Student: How can a nanobody grip exposed strands where hydrophobic side chains lie among polar and charged ones? The target is the UPF0235 protein ENN05_02685 from a Deltaproteobacteria bacterium.

Target sequence: MWIRGSNDSTIVECRIHPNSSRDSIDGIKEDRLCVRLSAPPIEGRANKALIRFFSKQLHLAKARITIIQGEKSRIKVLCLEGIGTEEVLSGLSITL

Starting nanobody: EVQLVESGGGLVQAGGSLRLSCVASGINISGRLMAWYRQPPGNERDWVATIVGNETFYADSVKGRFTVSRDNAKNTLYLQMNSLEPEDTATYYCWDKRRNIWGQGTLVTVSS

The predicted pose of the binder on its target:
């Protein structure tokens, strides 16, 4: 499942679409959270934009957001420290 | 000085087990996001497992075979590796997110 964890930390599996008109959630496809980013498809810039997007949406410090897999891939795994799965779903406005 | 030192690597036959240790000094590892990565010969470093607080997460390739844990009293992170396969051959590294520091690595070789 694209979201895993408990009350203390959450893992999210994402698929990234850079060069979009704005930063937004584009739903869940193939059991991955689809994220649109306005940043160009240059790995380092897209990674920074992704971290900033989650930080803003979840009110979570950027230091608590880690790309643990897929640094050079459009399929990424994020670890979100100090936030549980229910709070993540609420912050992203996702109903399961 | 902050330092991570891995140990426990070696040569093992397929199907065998090893336990890796990562002894930390200069930091208290309790609760921190720490991870194991591995670098197969001639390849890039790949994520293996993460521990944060009391929660653990695993790459699909090792799930059910590997277990990450820590002993706060010994300031040591562990990776228990069971049912080892030749594809698990790699140098294994311990990583601390907060300080962004790596150990020197410990070599695991799995032979048929």
């Amino acid at each position: 499942m694209w979201i895993r964890g408990s009350n203390d930390s959450t893992i999210v599996e994402c698929r990234i679409h850079p060069n979009s008109s704005r930063d937004s959630i584009d739903g869940i496809k193939e059991d991955r959270l689809c994220v649109r980013l306005s940043a160009p498809p240059i790995e380092g810039r897209a990674n920074k934009a992704l971290i900033r997007f989650f930080s803003k949406q979840l009110h979570l410090a950027k230091a608590r957001i880690t790309i643990i897999q897929g640094e050079k891939s459009r399929i990424k795994v994020l670890c979100l420290e100090g936030i549980g799965t229910e709070e993540v779903l609420s912050g992203l406005s996702i109903t399961l | 000085e902050v330092q991570l030192v891995e140990s426990g690597g070696g040569l093992v036959q397929a199907g065998g087990s090893l336990r890796l240790s990562c002894v930390a000094s200069g930091i208290n590892i309790s609760g921190r996001l720490m991870a194991w990565y591995r670098q197969p010969p001639g390849n890039e470093r790949d994520w293996v497992a993460t521990i944060v607080g009391n929660e653990t997460f695993y790459a699909d390739s090792v799930k059910g075979r590997f277990t990450v844990s820590r002993d706060n009293a010994k300031n040591t992170l562990y990776l228990q590796m069971n049912s080892l396969e030749p594809e698990d051959t790699a140098t294994y590294y311990c990583w601390d997110k907060r300080r962004n520091i790596w150990g020197q690595g410990t070599l695991v070789t799995v032979s048929s």

Tutor: It must cover nonpolar surface while finding partners for the polar groups it buries. All structures and outcomes here are computed, not measured. Numbering is sequential along each chain, with no antibody scheme.

Student: Take binder Leu33 to Ile and Glu55 to Asp. Leu33, in CDR1, touches target Cys79 and Glu81; Glu55, in CDR2, hydrogen-bonds to target Ser6 and the Ser9 backbone. What is the effect?

Tutor: Favourable: predicted binding improves, making this the current lead. Ile33 adds target Thr66, while Asp55 keeps target Ser6 and forms a salt bridge with Arg4. Either change could be responsible.

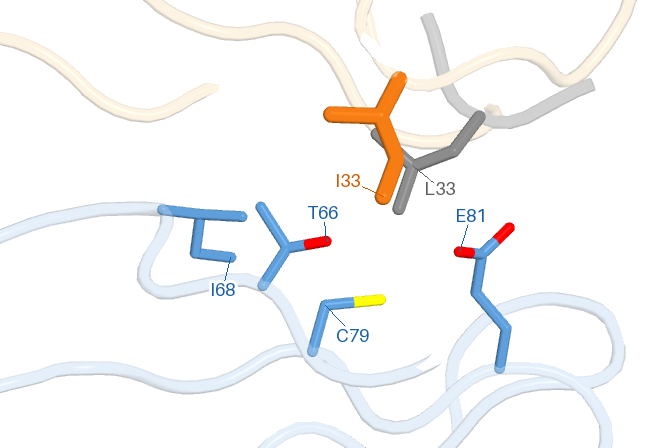
Binder Leu33 to Ile beside target Thr66, Cys79 and Glu81, with the old side chain gray, the new orange and the target blue. In every panel, a dashed line is a polar contact in that particular model; the text counts only contacts that most of the models share.

Student: Binder Gly53, in CDR2, has no steady contact; Lys97, in CDR3, touches target Thr66 and hydrogen-bonds to the Ala63 backbone. Do Gly53 to Arg and Lys97 to Arg make association less stable?

Tutor: Yes, far less stable in the prediction, so the lead stays. No reliable binding arrangement emerges, leaving no contacts to explain why.

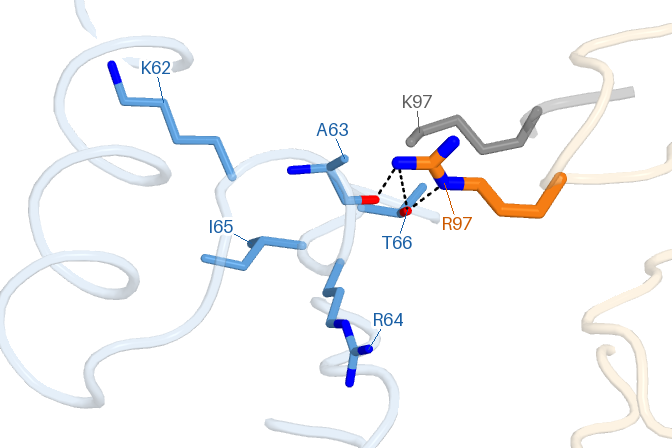
Binder Lys97 to Arg near target Ala63 and Thr66.

Student: Is a variant with Asp55 to Asn and Lys97 to Gly stronger or weaker? The old residues engage target Arg4 and Ser6, and Ala63 and Thr66, respectively.

Tutor: It is predicted to be far weaker. The binder shifts, Asn55 keeps target Ser6 without the salt bridge, and Gly97 makes no lasting contact. Losing either anchor could hurt.

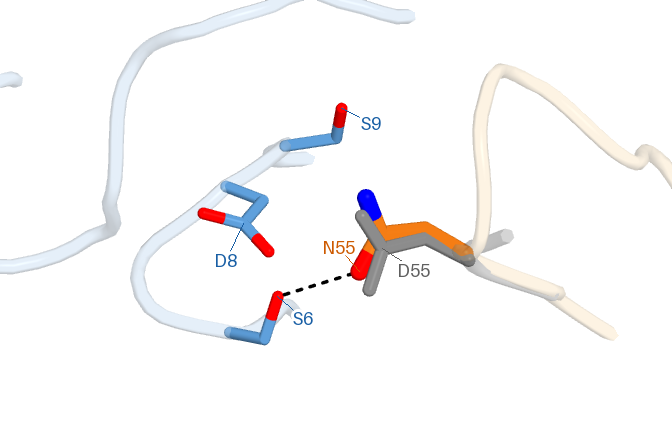
Binder Asp55 to Asn near target Ser6, Asp8 and Ser9, with the old binder laid onto the new pose.

Student: In CDR2, Thr50 touches target Ile68, and Phe57 touches target Ile11 and Ile68. If I change both to Trp, does binding go down?

Tutor: Yes, predicted binding drops sharply, and the binder's placement becomes uncertain. Two indole rings may be too bulky for this patch.

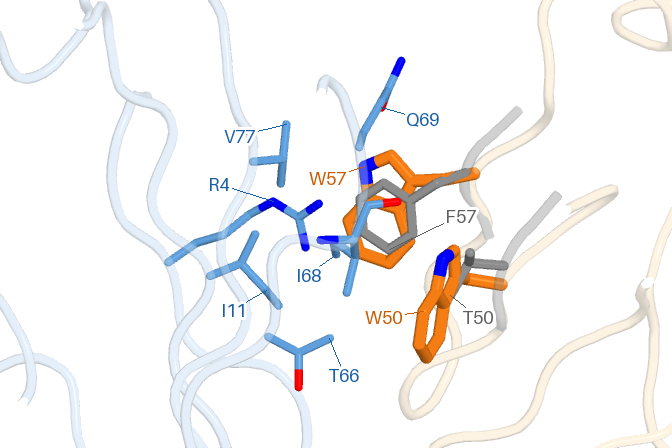
Binder Thr50 to Trp and Phe57 to Trp around target Ile11 and Ile68.

Student: Binder Ile33 rests against target Thr66, Cys79 and Glu81, and Val52, in CDR2, against target Ile68. How would you characterise Ile33 to Glu with Val52 to Leu?

Tutor: Very unfavourable for modelled binding, with no dependable pose. A carboxylate near target Glu81 may be repelled, though the larger Leu could also interfere.

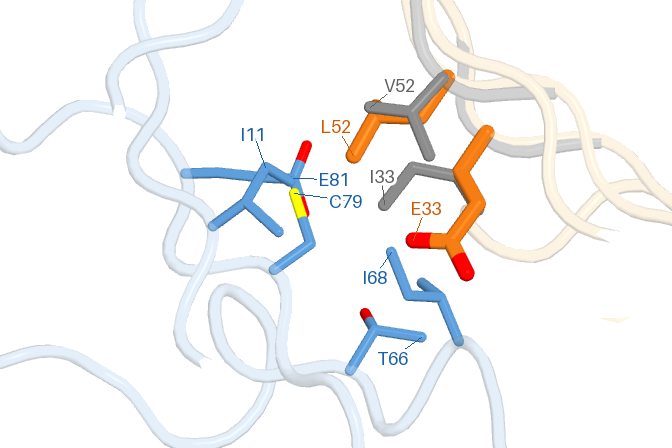
Binder Ile33 to Glu and Val52 to Leu, laid onto the earlier pose, near target Ile68, Cys79 and Glu81.

Student: Do Ile33 to Tyr and Phe57 to Ile destabilise the complex? The old side chains cover target Cys79 and Ile11, among others.

Tutor: Yes, computed stability falls greatly, and the docking is unresolved. Tyr may crowd its site, while Ile lacks the ring's broad face.

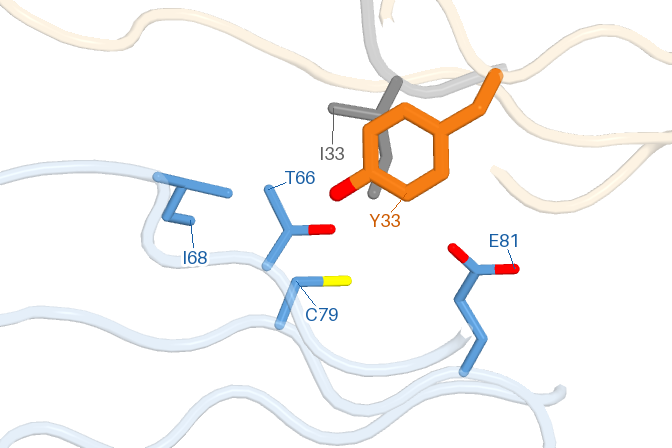
Binder Ile33 to Tyr beside target Thr66, Cys79 and Glu81.

Student: What about Ile33 to Pro with Asp55 to Asn, replacing partners of target Cys79 and Arg4: stronger or weaker?

Tutor: Far weaker, by prediction, with no trustworthy geometry. Proline could distort the binder's backbone, and Asn gives up a charge.

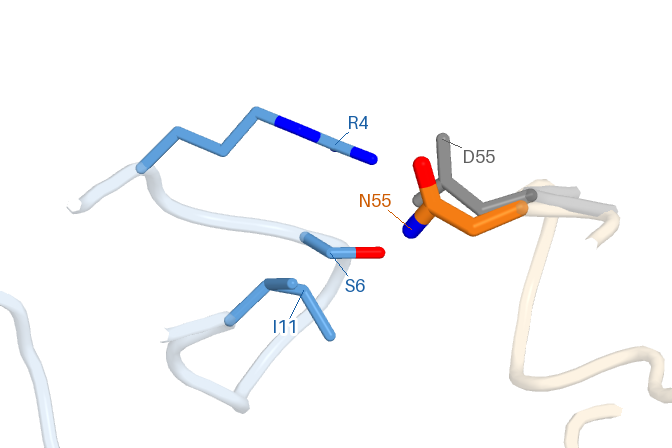
Binder Asp55 to Asn, laid onto the earlier pose, near target Arg4 and Ser6.

Student: If I replace those same partners using Ile33 to Val and Asp55 to Asn, does binding go down?

Tutor: Yes, it is expected to drop steeply. The binder sits differently: Val33 reaches only target Glu81, and Asn55 hydrogen-bonds to target Ser6 and Ser9. Shorter reach and lost charge may both matter.

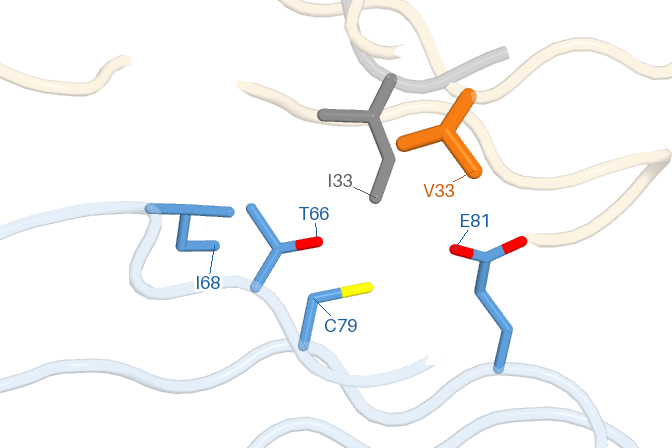
Binder Ile33 to Val near target Thr66, Cys79 and Glu81.

Student: Binder Phe57 covers target Ile11 and Ile68, and Lys97 holds the target's Ala63 backbone. What is the effect of Phe57 to Tyr with Lys97 to His?

Tutor: Predicted binding suffers badly, and no clear pose emerges. His may be too short to reach that backbone, and Tyr's hydroxyl may be costly to bury.

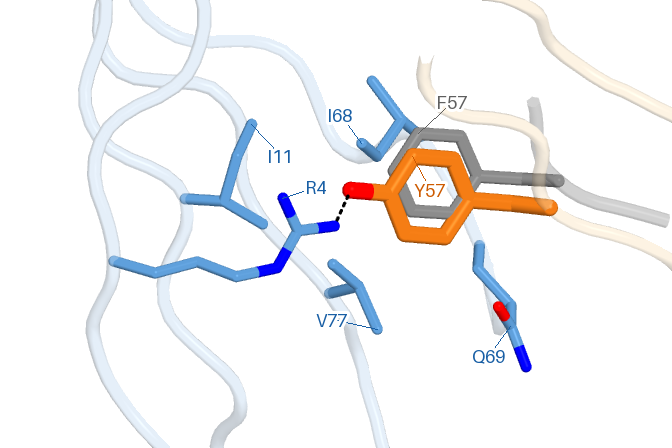
Binder Phe57 to Tyr among target Arg4, Ile11 and Ile68.

Student: Does Asp55 to Ile with Phe57 to Tyr loosen the association? Those residues supply the bridge to target Arg4 and the cover for Ile11.

Tutor: Yes, greatly, as modelled. The placement is unreliable, but Ile's side chain can neither pair with a charge nor hydrogen-bond, which may contribute.

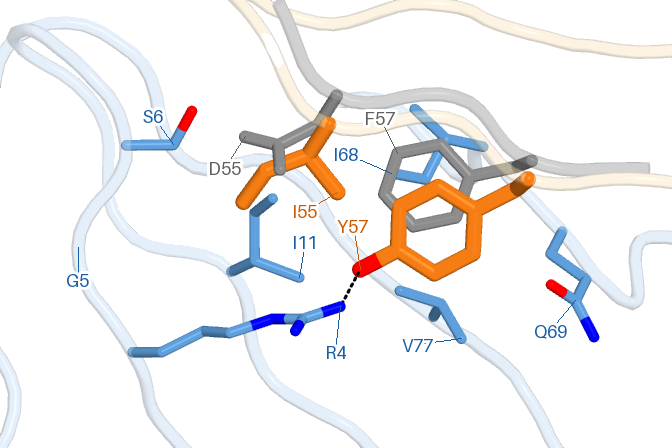
Binder Asp55 to Ile and Phe57 to Tyr near target Arg4, Ser6 and Ile11.

Student: Is Ile33 to Val with Val52 to Tyr stronger or weaker? The originals lie against target Cys79 and Ile68, respectively.

Tutor: Much weaker in the prediction, without a settled pose. Shrinking one side chain while enlarging the other may spoil their fit.

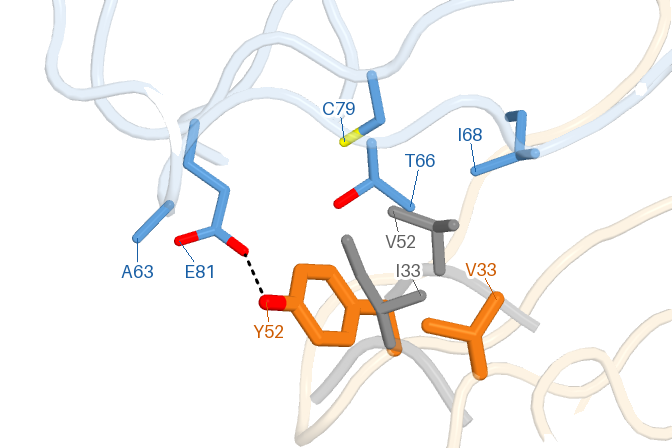
Binder Ile33 to Val and Val52 to Tyr near target Thr66, Ile68 and Cys79.

Student: If I introduce Ile33 to Leu and Phe57 to Tyr, at the contacts with target Cys79 and Ile11, does binding fall?

Tutor: Yes, computed binding falls a long way. Leu33 touches target Thr66, Ile68 and Cys79. Tyr57 hydrogen-bonds to target Arg4 and meets Ile68, Gln69 and Val77, but leaves Ile11. That lost packing may outweigh the new bond.

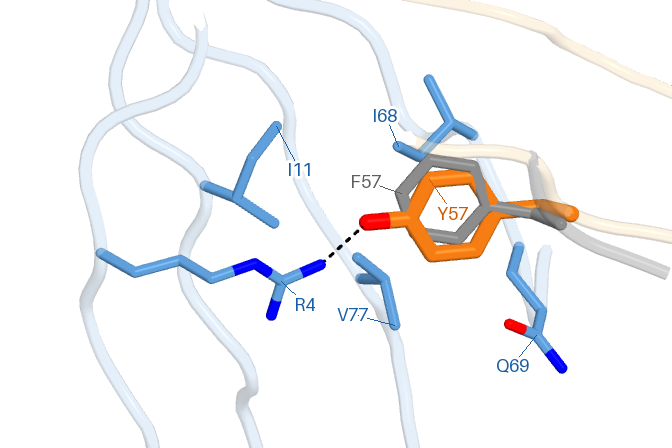
Binder Phe57 to Tyr with target Arg4, Ile11, Ile68, Gln69 and Val77.

Student: Binder Val52 touches target Ile68, and Asp55 engages target Arg4 and Ser6. How do Val52 to Phe and Asp55 to Trp affect binding?

Tutor: The predicted effect is strongly unfavourable, with no convincing arrangement. Bulky rings may crowd CDR2, and Trp cannot form the salt bridge.

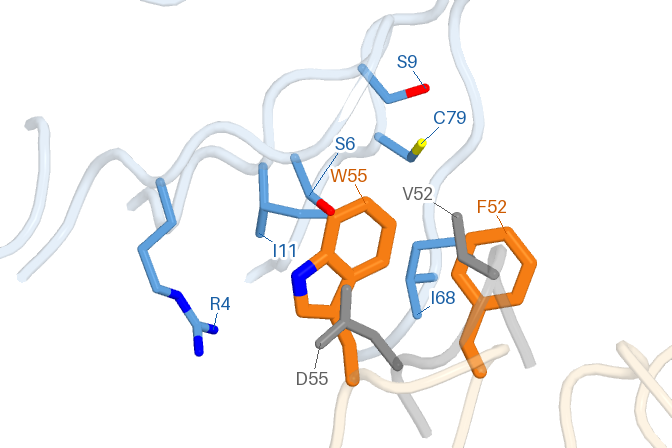
Binder Val52 to Phe and Asp55 to Trp near target Arg4, Ser6 and Ile68.

Student: Do Asp55 to Ala and Phe57 to Arg, replacing partners of target Arg4 and Ile11, make association less stable?

Tutor: Yes, far less, in the model. The pose is undetermined, but trading an aromatic ring for a charge probably suits the target's isoleucines poorly, and Ala offers no polar side chain.

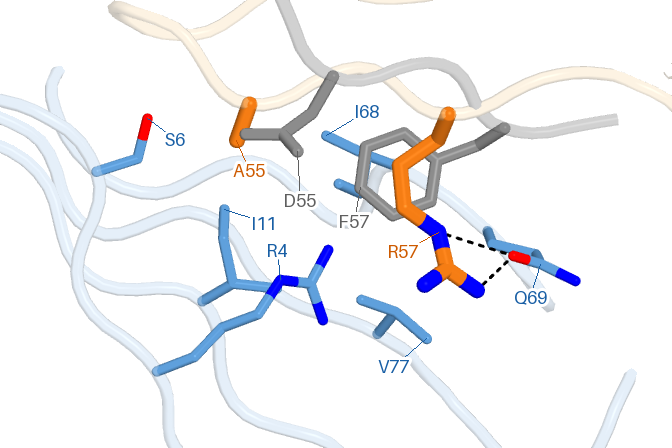
Binder Asp55 to Ala and Phe57 to Arg near target Arg4, Ile11 and Ile68.

Student: Binder Ile33 touches target Thr66, Cys79 and Glu81, while Gly53 has no steady partner. Is Ile33 to Leu with Gly53 to Arg stronger or weaker?

Tutor: Far stronger, by prediction, and it becomes the current lead. Leu33 keeps those partners, and Arg53 only grazes target Asp8. The binder shifts: framework Tyr37 hydrogen-bonds to the target's Ile68 backbone and Trp47 rests against that residue, while binder Thr50 and Val52 leave it. The new seating may explain the gain, but neither change earns sole credit; each also appears in a much poorer variant.

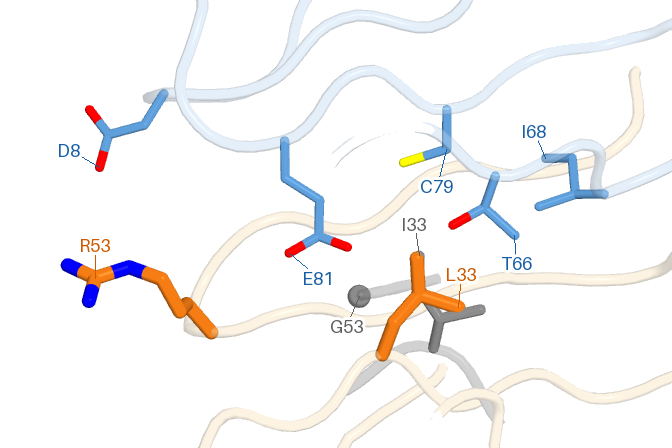
Binder Ile33 to Leu and Gly53 to Arg near target Asp8, Thr66, Cys79 and Glu81.

Student: Binder Asp55 now hydrogen-bonds to the target's Asp8 and Ser9 backbones and Ser9 side chain; Asn100, in CDR3, has no steady contact. If I introduce Asp55 to Glu and Asn100 to Asp, does binding go down?

Tutor: Yes, predicted binding drops. Glu55 bonds to target Ser6 instead, Asp100 finds no partner, and backbone bonds to target Ser6 and Asn7 disappear, though one to Asp8 forms. The longer Glu may fit this loop less well, but Asp100's charge could also matter.

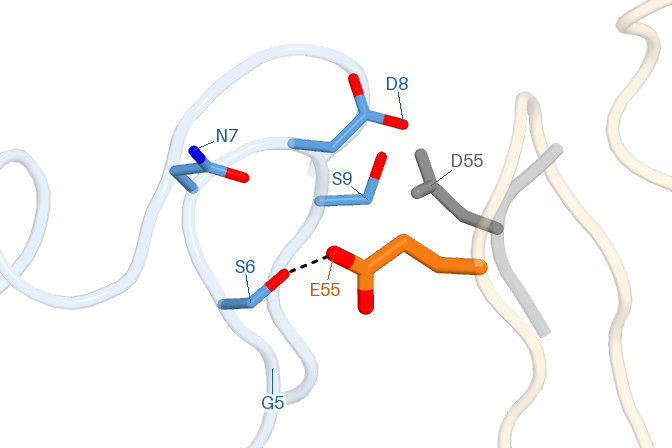
Binder Asp55 to Glu beside target Ser6, Asn7, Asp8 and Ser9.

Student: With Asp55 holding that loop and Lys97 bonding to target Ala63 and Thr66, what do Asp55 to Asn and Lys97 to Gly do to this lead?

Tutor: Modelled binding suffers. Asn55 bonds to target Ser6 rather than Asp8 and Ser9, Gly97 loses its hold, and binder Leu33 leaves target Cys79 and Glu81. Both ends of the interface probably loosen.

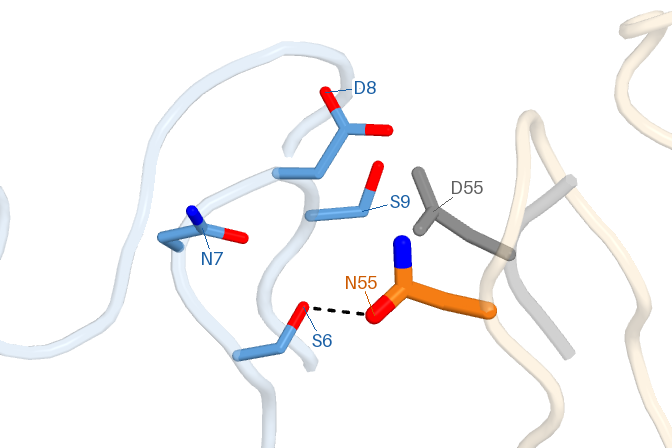
Binder Asp55 to Asn beside target Ser6, Asn7, Asp8 and Ser9.

Student: Which design comes out best overall?

Tutor: The one carrying Gly53 to Arg and Glu55 to Asp, with Leu33 restored. It is predicted to bind far better than the start, and its interface is modelled with confidence.

Final sequence: EVQLVESGGGLVQAGGSLRLSCVASGINISGRLMAWYRQPPGNERDWVATIVRNDTFYADSVKGRFTVSRDNAKNTLYLQMNSLEPEDTATYYCWDKRRNIWGQGTLVTVSS

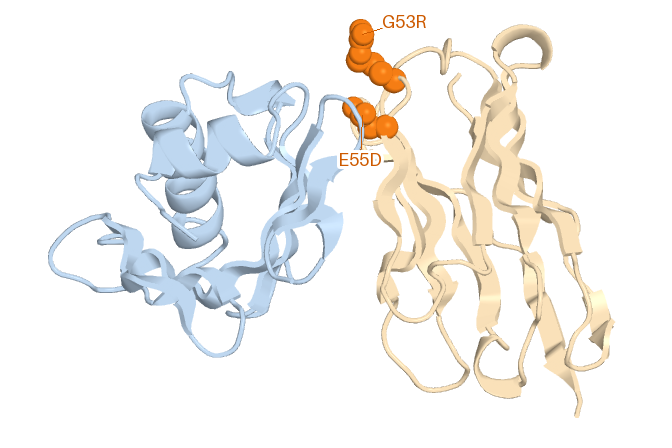
The final complex, with the target pale blue, the binder pale orange and side chains that differ from the start as orange spheres.

Student: So what does this target want from a binder?

Tutor: The predictions favour a closely fitted hydrophobic centre: Leu33 against target Thr66, Cys79 and Glu81, a small Val52 beside target Glu81, Phe57 over target Ile11, and Tyr37 and Trp47 at target Ile68. In CDR3, Trp95 and Lys97 meet target Thr66, with the long lysine also reaching the target's Ala63 backbone.

Along the polar edge, they favour backbone hydrogen bonds from binder Asn54, Thr56 and Tyr58 to target Asn7, Ser6 and Arg4, and a salt bridge from binder Asp60 to that arginine. A short Asp at binder position 55 suits the loop despite target Asp8's nearby like charge. Binder Arg53 is favoured alongside Leu33, though its own contact explains little.

Because the changes come in pairs, the warnings are tentative: avoid large aromatics at binder positions 50, 52 and 55, acidic, cyclic or shorter residues at 33, and replacing Phe57 or Lys97, even with similar side chains.